User: A lone tryptophan sits on the sheet of small ribosomal subunit protein bS6 from Chloroflexota, where a nanobody is modelled to bind. What does this site favor?

Target: MNGANERQYELVYILRPQLDEAGINSFDARLCEAITAQGGHDIATELWGKRTLAYPINRQYEGYYILHRFQMPPTGTEEVERLLRYSEDVMRFLLMRRDE

Starting nanobody: QVQLVESGGGLVQAGGSLRLSCAASGRTSSIKTYGWYRQAPGKQRELVAAITSDGSTAYGDFVKGRFTISRGNAKNTVYLQMNSLSVEDTAVYYCAAISYDVGFPEILDEDKYDYWGQGTQVTVSS

This is the structural model for those sequences.
Amino acid sequence: MNGANERQYELVYILRPQLDEAGINSFDARLCEAITAQGGHDIATELWGKRTLAYPINRQYEGYYILHRFQMPPTGTEEVERLLRYSEDVMRFLLMRRDE
Amino acid sequence: QVQLVESGGGLVQAGGSLRLSCAASGRTSSIKTYGWYRQAPGKQRELVAAITSDGSTAYGDFVKGRFTISRGNAKNTVYLQMNSLSVEDTAVYYCAAISYDVGFPEILDEDKYDYWGQGTQVTVSS
Repeated sequence: MNGANERQYELVYILRPQLDEAGINSFDARLCEAITAQGGHDIATELWGKRTLAYPINRQYEGYYILHRFQMPPTGTEEVERLLRYSEDVMRFLLMRRDE
Repeated sequence: QVQLVESGGGLVQAGGSLRLSCAASGRTSSIKTYGWYRQAPGKQRELVAAITSDGSTAYGDFVKGRFTISRGNAKNTVYLQMNSLSVEDTAVYYCAAISYDVGFPEILDEDKYDYWGQGTQVTVSS
């Protein structure tokens, strides 16, 4: 697809430390499906594992970090962010739009 | 070596708009990321928006498309255009900066910001 209507994104999200591997994988699969449904593609994923947080989030001092890089039309960001915002398992996320 | 000064805060009615400015002075060529943070009474600081030296931007989830971060032509002034304000946006807004190379996830971590302004109060009335 052409890149004129697509942008590059980086996403970091942090999952509750109590999730097991199956829970992490299940959520990430749902998220990647949502990205794809919004026209996202070329999803590169980095699993950083459980890491200590610089500050506690909801009294948690650690969380599972997952990073994605992907291309997607900007119209898809609202749905991707909605899924992250309303998940009980997501403690925090940041979606960055790359200028290039 | 860097000073950050915010301006543009004030009292605004719900549904209104404000434009915050952050003037950076000193060794501003070293700045890699500017951020806007806010802190409401009794709450932790939270990231509102960030802009990197290459123009990449990120927003806190509560922004929901209402705010826009941008840099001025000289790149030592940073703006936060805030539209559709609600009472929940009432807070002290801080300009912050990172003056060294960091990876993308570090922008989320307020401990990585090594310069902070004094803050400007935004009050949204109903």

Expert: All structures and binding effects here come from computation, not measurement. Numbering is sequential along each chain, with no antibody scheme. Each mutant is made from, and compared with, the best binder so far, the baseline.

User: In the binder's CDR3, P105 rests against target W48 and L67. What would you expect P105G to do to binding?

Expert: Probably weaken it. No reliable pose emerges. In this background, proline's rigid ring may help hold the loop in place.

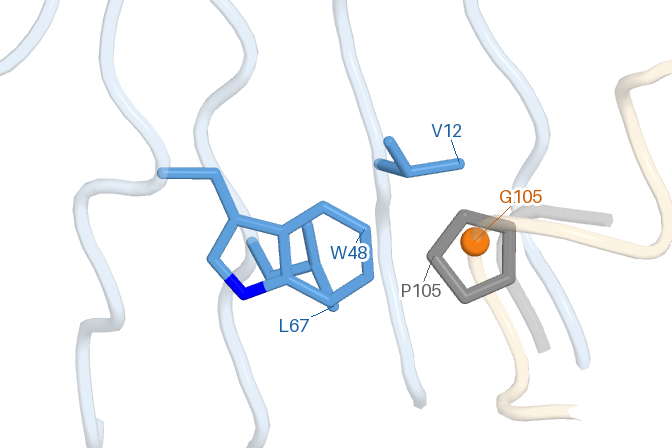
P105G beside target V12, W48 and L67, with the old side chain gray, the new residue orange and the target blue. In every panel, a dashed line is a polar contact in that particular model; the text follows the consensus of the predictions, so the two can differ.

User: Y59 in CDR2 grazes target L94 and L95. How does Y59F compare with the baseline in affinity?

Expert: It is predicted to fall short, and its placement is uncertain. Only a hydroxyl is removed, and those faint contacts don't explain the loss.

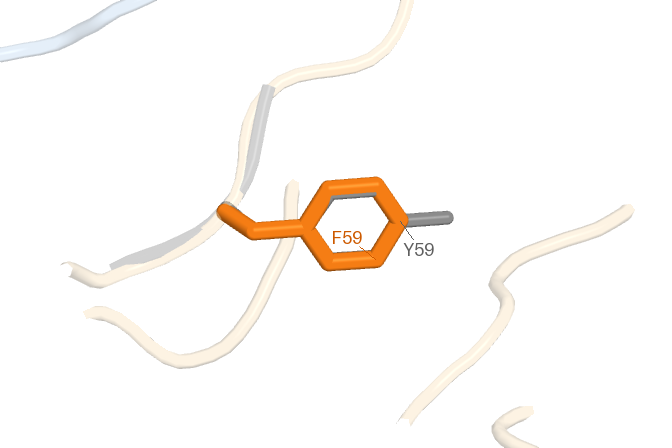
Y59F, with no target residue near enough to draw.

User: D111 in CDR3 lies against target A54. Does D111I disrupt association?

Expert: No, predicted association is about the same. Isoleucine meets A54 too, suggesting that this contact doesn't depend on charge. D111 stays.

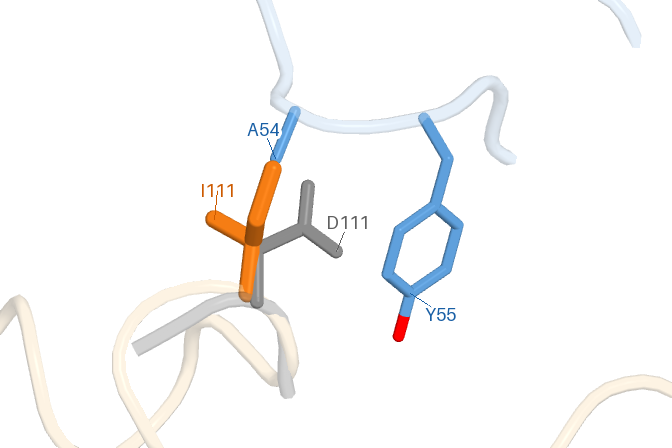
D111I with target A54 and Y55.

User: S56 in CDR2 contacts target M96. What should S56R do to binding strength?

Expert: Probably reduce it. The mutant has no dependable pose. A long, positive side chain may fit poorly near target R97 and R98.

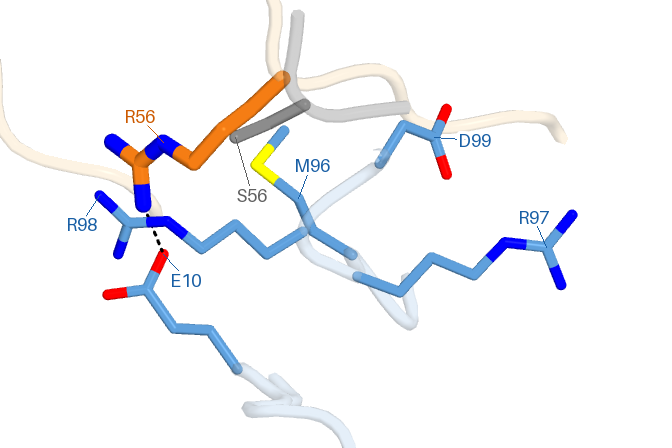
S56R with target E10 and M96 through D99.

User: E110 in CDR3 leans on target Y55. How does E110I compare?

Expert: Its computed affinity is below the baseline's, with no clear binding geometry. Branched, nonpolar isoleucine may suit this loop contact less than flexible glutamate does.

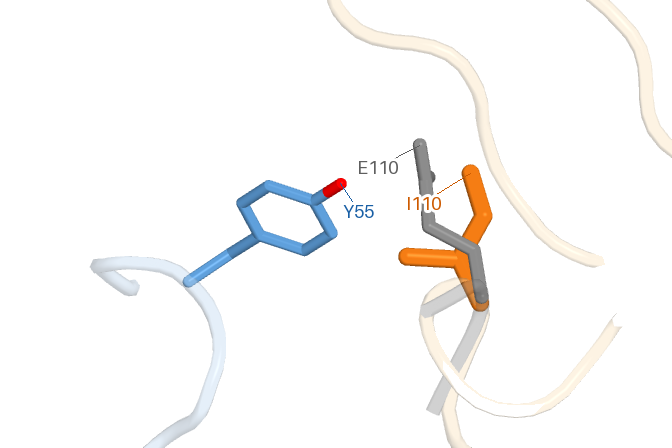
E110I laid onto the earlier design's pose, beside target Y55.

User: I107 in CDR3 brushes target L94 and M96. Does I107M interfere with binding?

Expert: No, modelled binding is essentially unchanged. Methionine settles against M96, but that closer contact apparently adds little, so I107 remains.

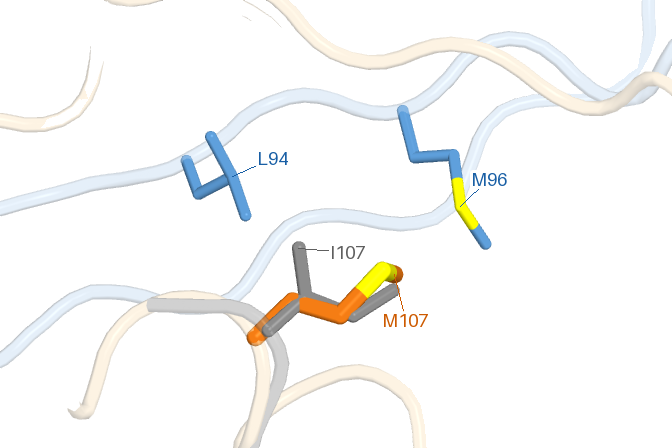
I107M with target L94 and M96.

User: F104 in CDR3 nestles among target E10, L11, V12, L94 and M96. What do you expect from F104H?

Expert: Probably weaker binding. No convincing pose is found. Histidine is smaller and more polar, likely a poorer match for this largely hydrophobic patch.

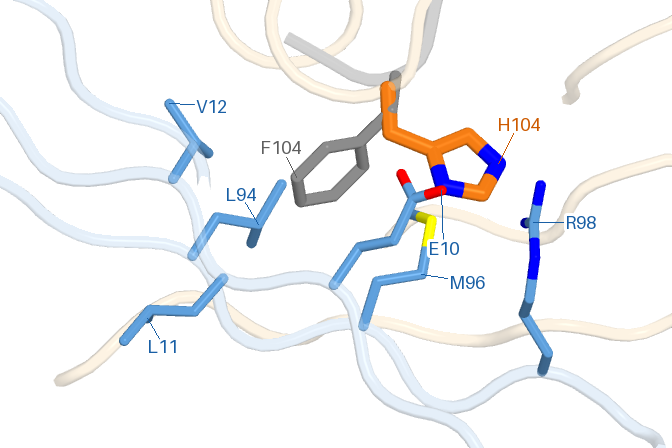
F104H with target E10, L11, V12, L94, M96 and R98.

User: A58 in CDR2 sits against target L94 and M96. How does A58G compare in affinity?

Expert: It is predicted to outperform the baseline, and replaces it. Glycine only skims target L94, L95 and M96. Binder L108 gains contact with target V12, and binder D109 hydrogen-bonds to target Y65. Meanwhile binder S56 leaves M96, and binder K64 nears the similarly charged target R85. Removing the methyl may let the nanobody reseat in a way that helps CDR3.

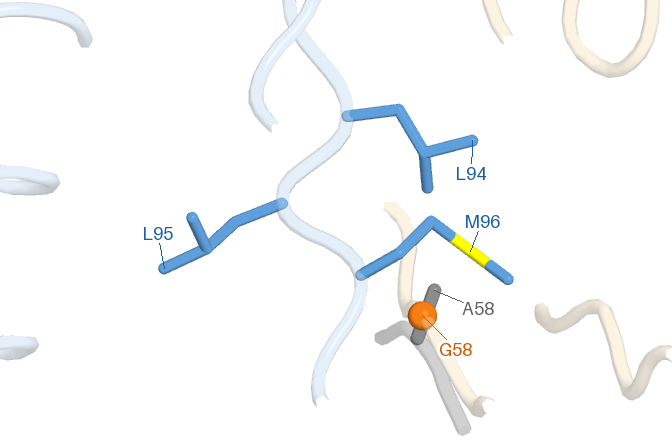
A58G with target L94, L95 and M96.

User: Binder F104 now touches target E10 and M96. Does F104W disrupt association?

Expert: Yes, predicted association is far weaker, without a trustworthy pose. The larger double ring probably exceeds the available space.

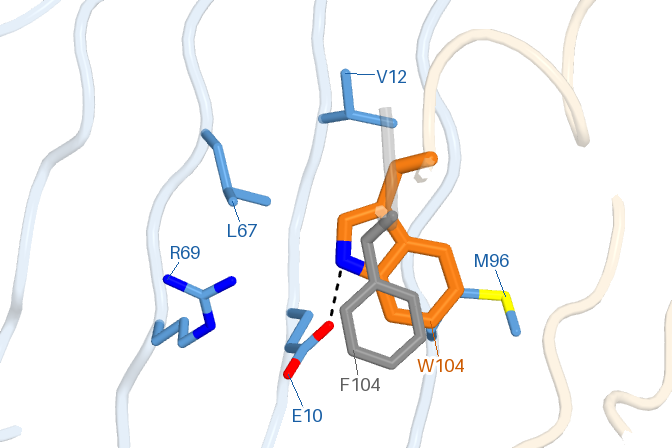
F104W with target E10, V12, L67, R69 and M96.

User: Binder Y59 still grazes target L94 and L95. What would Y59I do to binding?

Expert: Probably strengthen it, so it joins A58G in the baseline. Isoleucine touches those leucines just as lightly, and the changes appear in the framework. Binder K64 leaves target R85, hydrogen-bonds to target T77 and lies against target E81. Binder D61 also nears E81, a like charge, and binder L47 loses target L94. Replacing the ring with a compact, branched side chain may shift the framework against the target's helix.

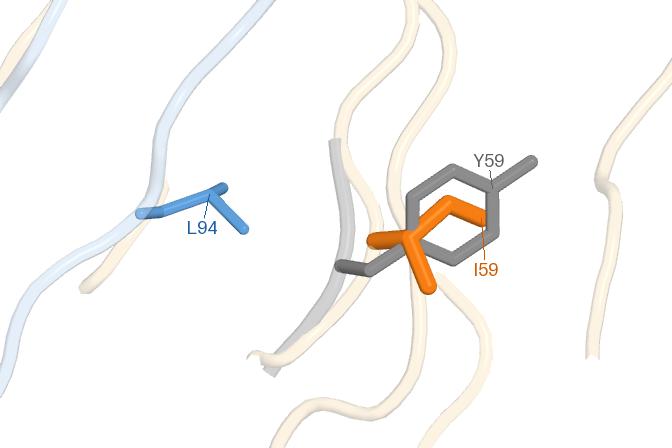
Y59I beside target L94.

User: Binder P105 now contacts target V12, W48 and L67. How does P105G compare with this baseline?

Expert: It comes out ahead in predicted affinity and is carried forward. Glycine lightly touches those residues and target Y65. Binder F104 trades target M96 for L11 and R69, while binder L108 gains target F93. The same mutation hurts the starting design, so the CDR2 changes may create a pose in which a flexible loop seats its neighbors better.

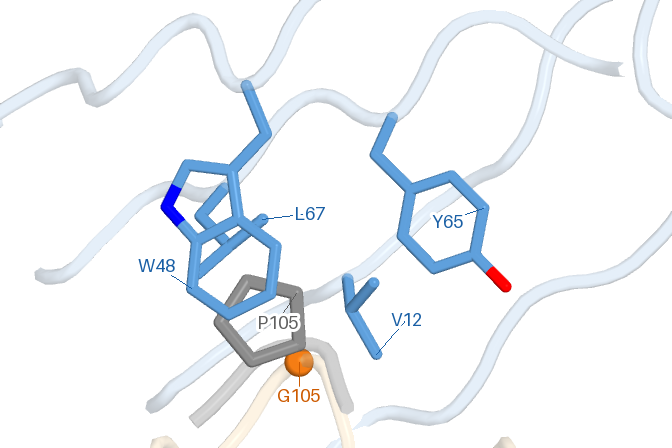
P105G with target V12, W48, Y65 and L67.

User: T52 in CDR2 just reaches target M96. Does T52F disturb association?

Expert: Yes, severely, in the prediction. Phenylalanine finds no lasting target contact. Binder T57 loses its backbone hydrogen bond to target R97, binder D61 stops resting on target R85, and binder F104 moves from target R69 to L94 and M96. The added bulk plausibly displaces CDR2.

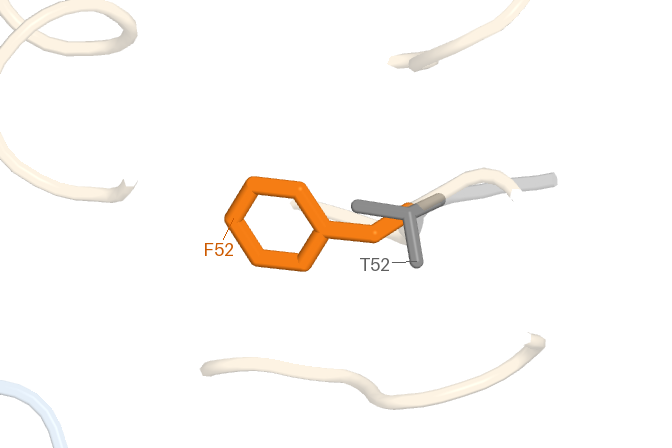
T52F, with the old binder laid onto the new pose and no target residue near enough to draw.

User: Binder T57 pairs its backbone with that of target R97. What would T57E do to binding, if anything?

Expert: Probably nothing, so T57 stays. The backbone bond survives, binder G55 adds another to target D99, and binder S56 regains target M96. Repulsion between the new glutamate and D99 may cancel those gains.

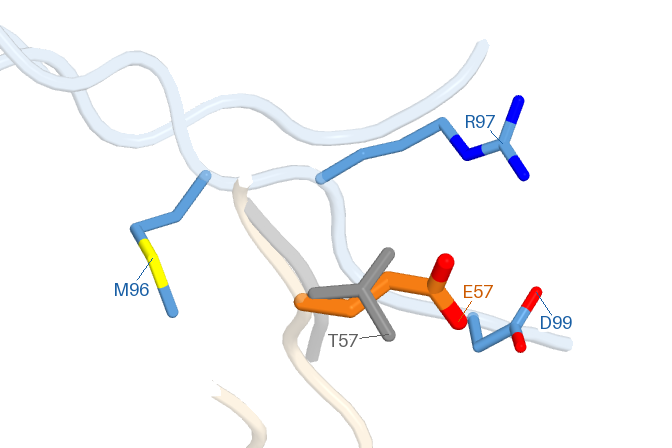
T57E with target M96, R97 and D99.

User: Binder F104 now sits among target E10, L11, V12, L67 and R69. How does F104G compare?

Expert: It trails the baseline in expected affinity. Glycine makes only glancing contact with target E10, V12, W48 and L67, presumably leaving the ring's space unfilled.

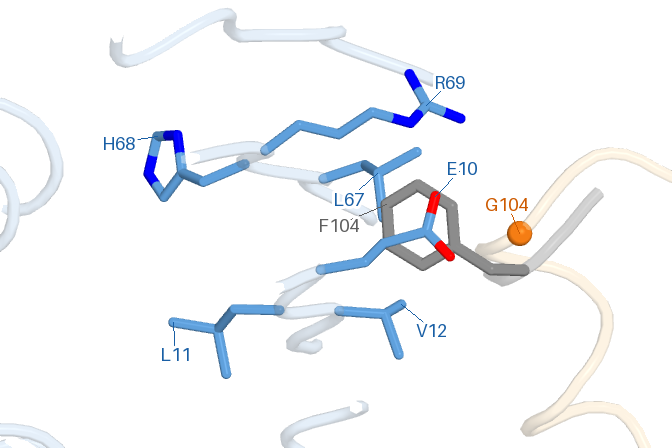
F104G with target E10, L11, V12, L67, H68 and R69.

User: L108 in CDR3 covers target V12, I14, R92, F93 and L94. Does L108I disrupt association?

Expert: No, computed association holds about level, and L108 stays. Isoleucine keeps the same partners, so either aliphatic shape seems to fit. Binder E106 and D109 lose their salt bridges to target R51 at no evident net cost.

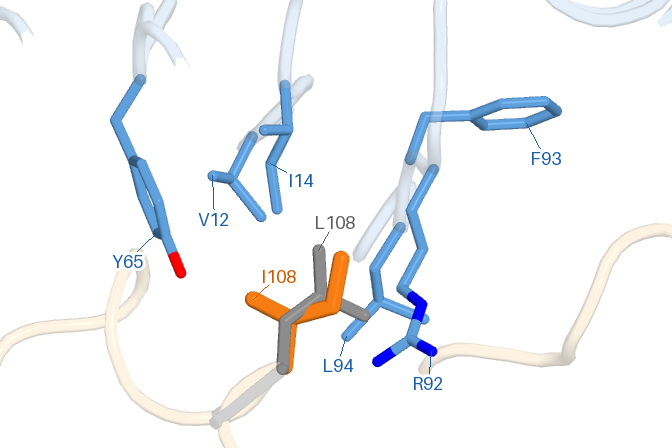
L108I with target V12, I14, Y65, R92, F93 and L94.

User: What would you expect from F104D, which replaces the ring lying against target E10, L11, V12, L67 and R69?

Expert: Probably weaker binding. Aspartate keeps L67 and forms a salt bridge with R69, but sits near the negative E10. The bridge apparently cannot repay that repulsion and the lost hydrophobic packing.

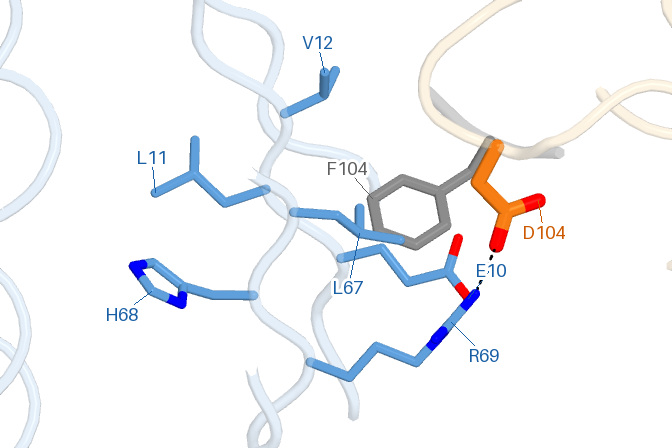
F104D with target E10, L11, V12, L67, H68 and R69.

User: Which design is best overall?

Expert: The one carrying A58G, Y59I and P105G. It is predicted to bind far better than the start, with a confidently modelled interface.

Final nanobody: QVQLVESGGGLVQAGGSLRLSCAASGRTSSIKTYGWYRQAPGKQRELVAAITSDGSTGIGDFVKGRFTISRGNAKNTVYLQMNSLSVEDTAVYYCAAISYDVGFGEILDEDKYDYWGQGTQVTVSS

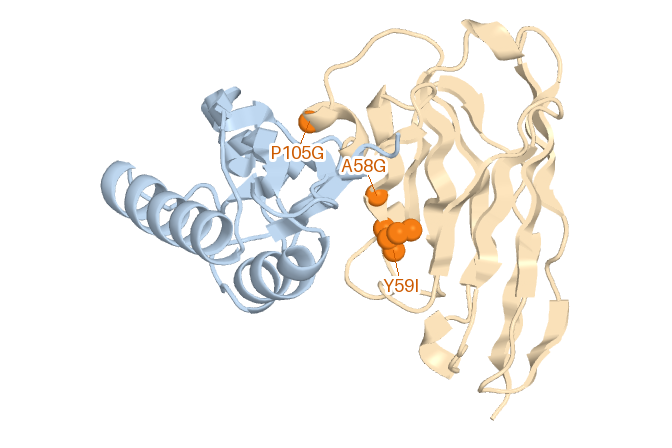
The final complex, with the target pale blue, the binder pale orange and the mutated positions as orange spheres.

User: What does this target want from a binder?

Expert: The predictions favor hydrophobic CDR3 side chains on the target's sheet. Phenylalanine at binder position 104, against target V12, L67 and R69, beats histidine, tryptophan, glycine and aspartate. Leucine or isoleucine at 108 covers the patch around target I14 and L94.

Around that core, binder T57 bonds to target R97 through its backbone, and glutamate serves there too. Binder E106 lies on target W48, binder D109 hydrogen-bonds to target Y65, and binder E110 rests on target Y55. In the framework, binder D61 and K64 form salt bridges with target R85 and E81 respectively, though no mutant tests them directly.

The predictions also favor glycine at binder position 58, isoleucine at 59 and, with those in place, glycine at 105, seemingly because other residues then fit better. They disfavor a bulky ring at 52, arginine at 56, phenylalanine at 59 and isoleucine at 110, though the last three are tried only in the starting design.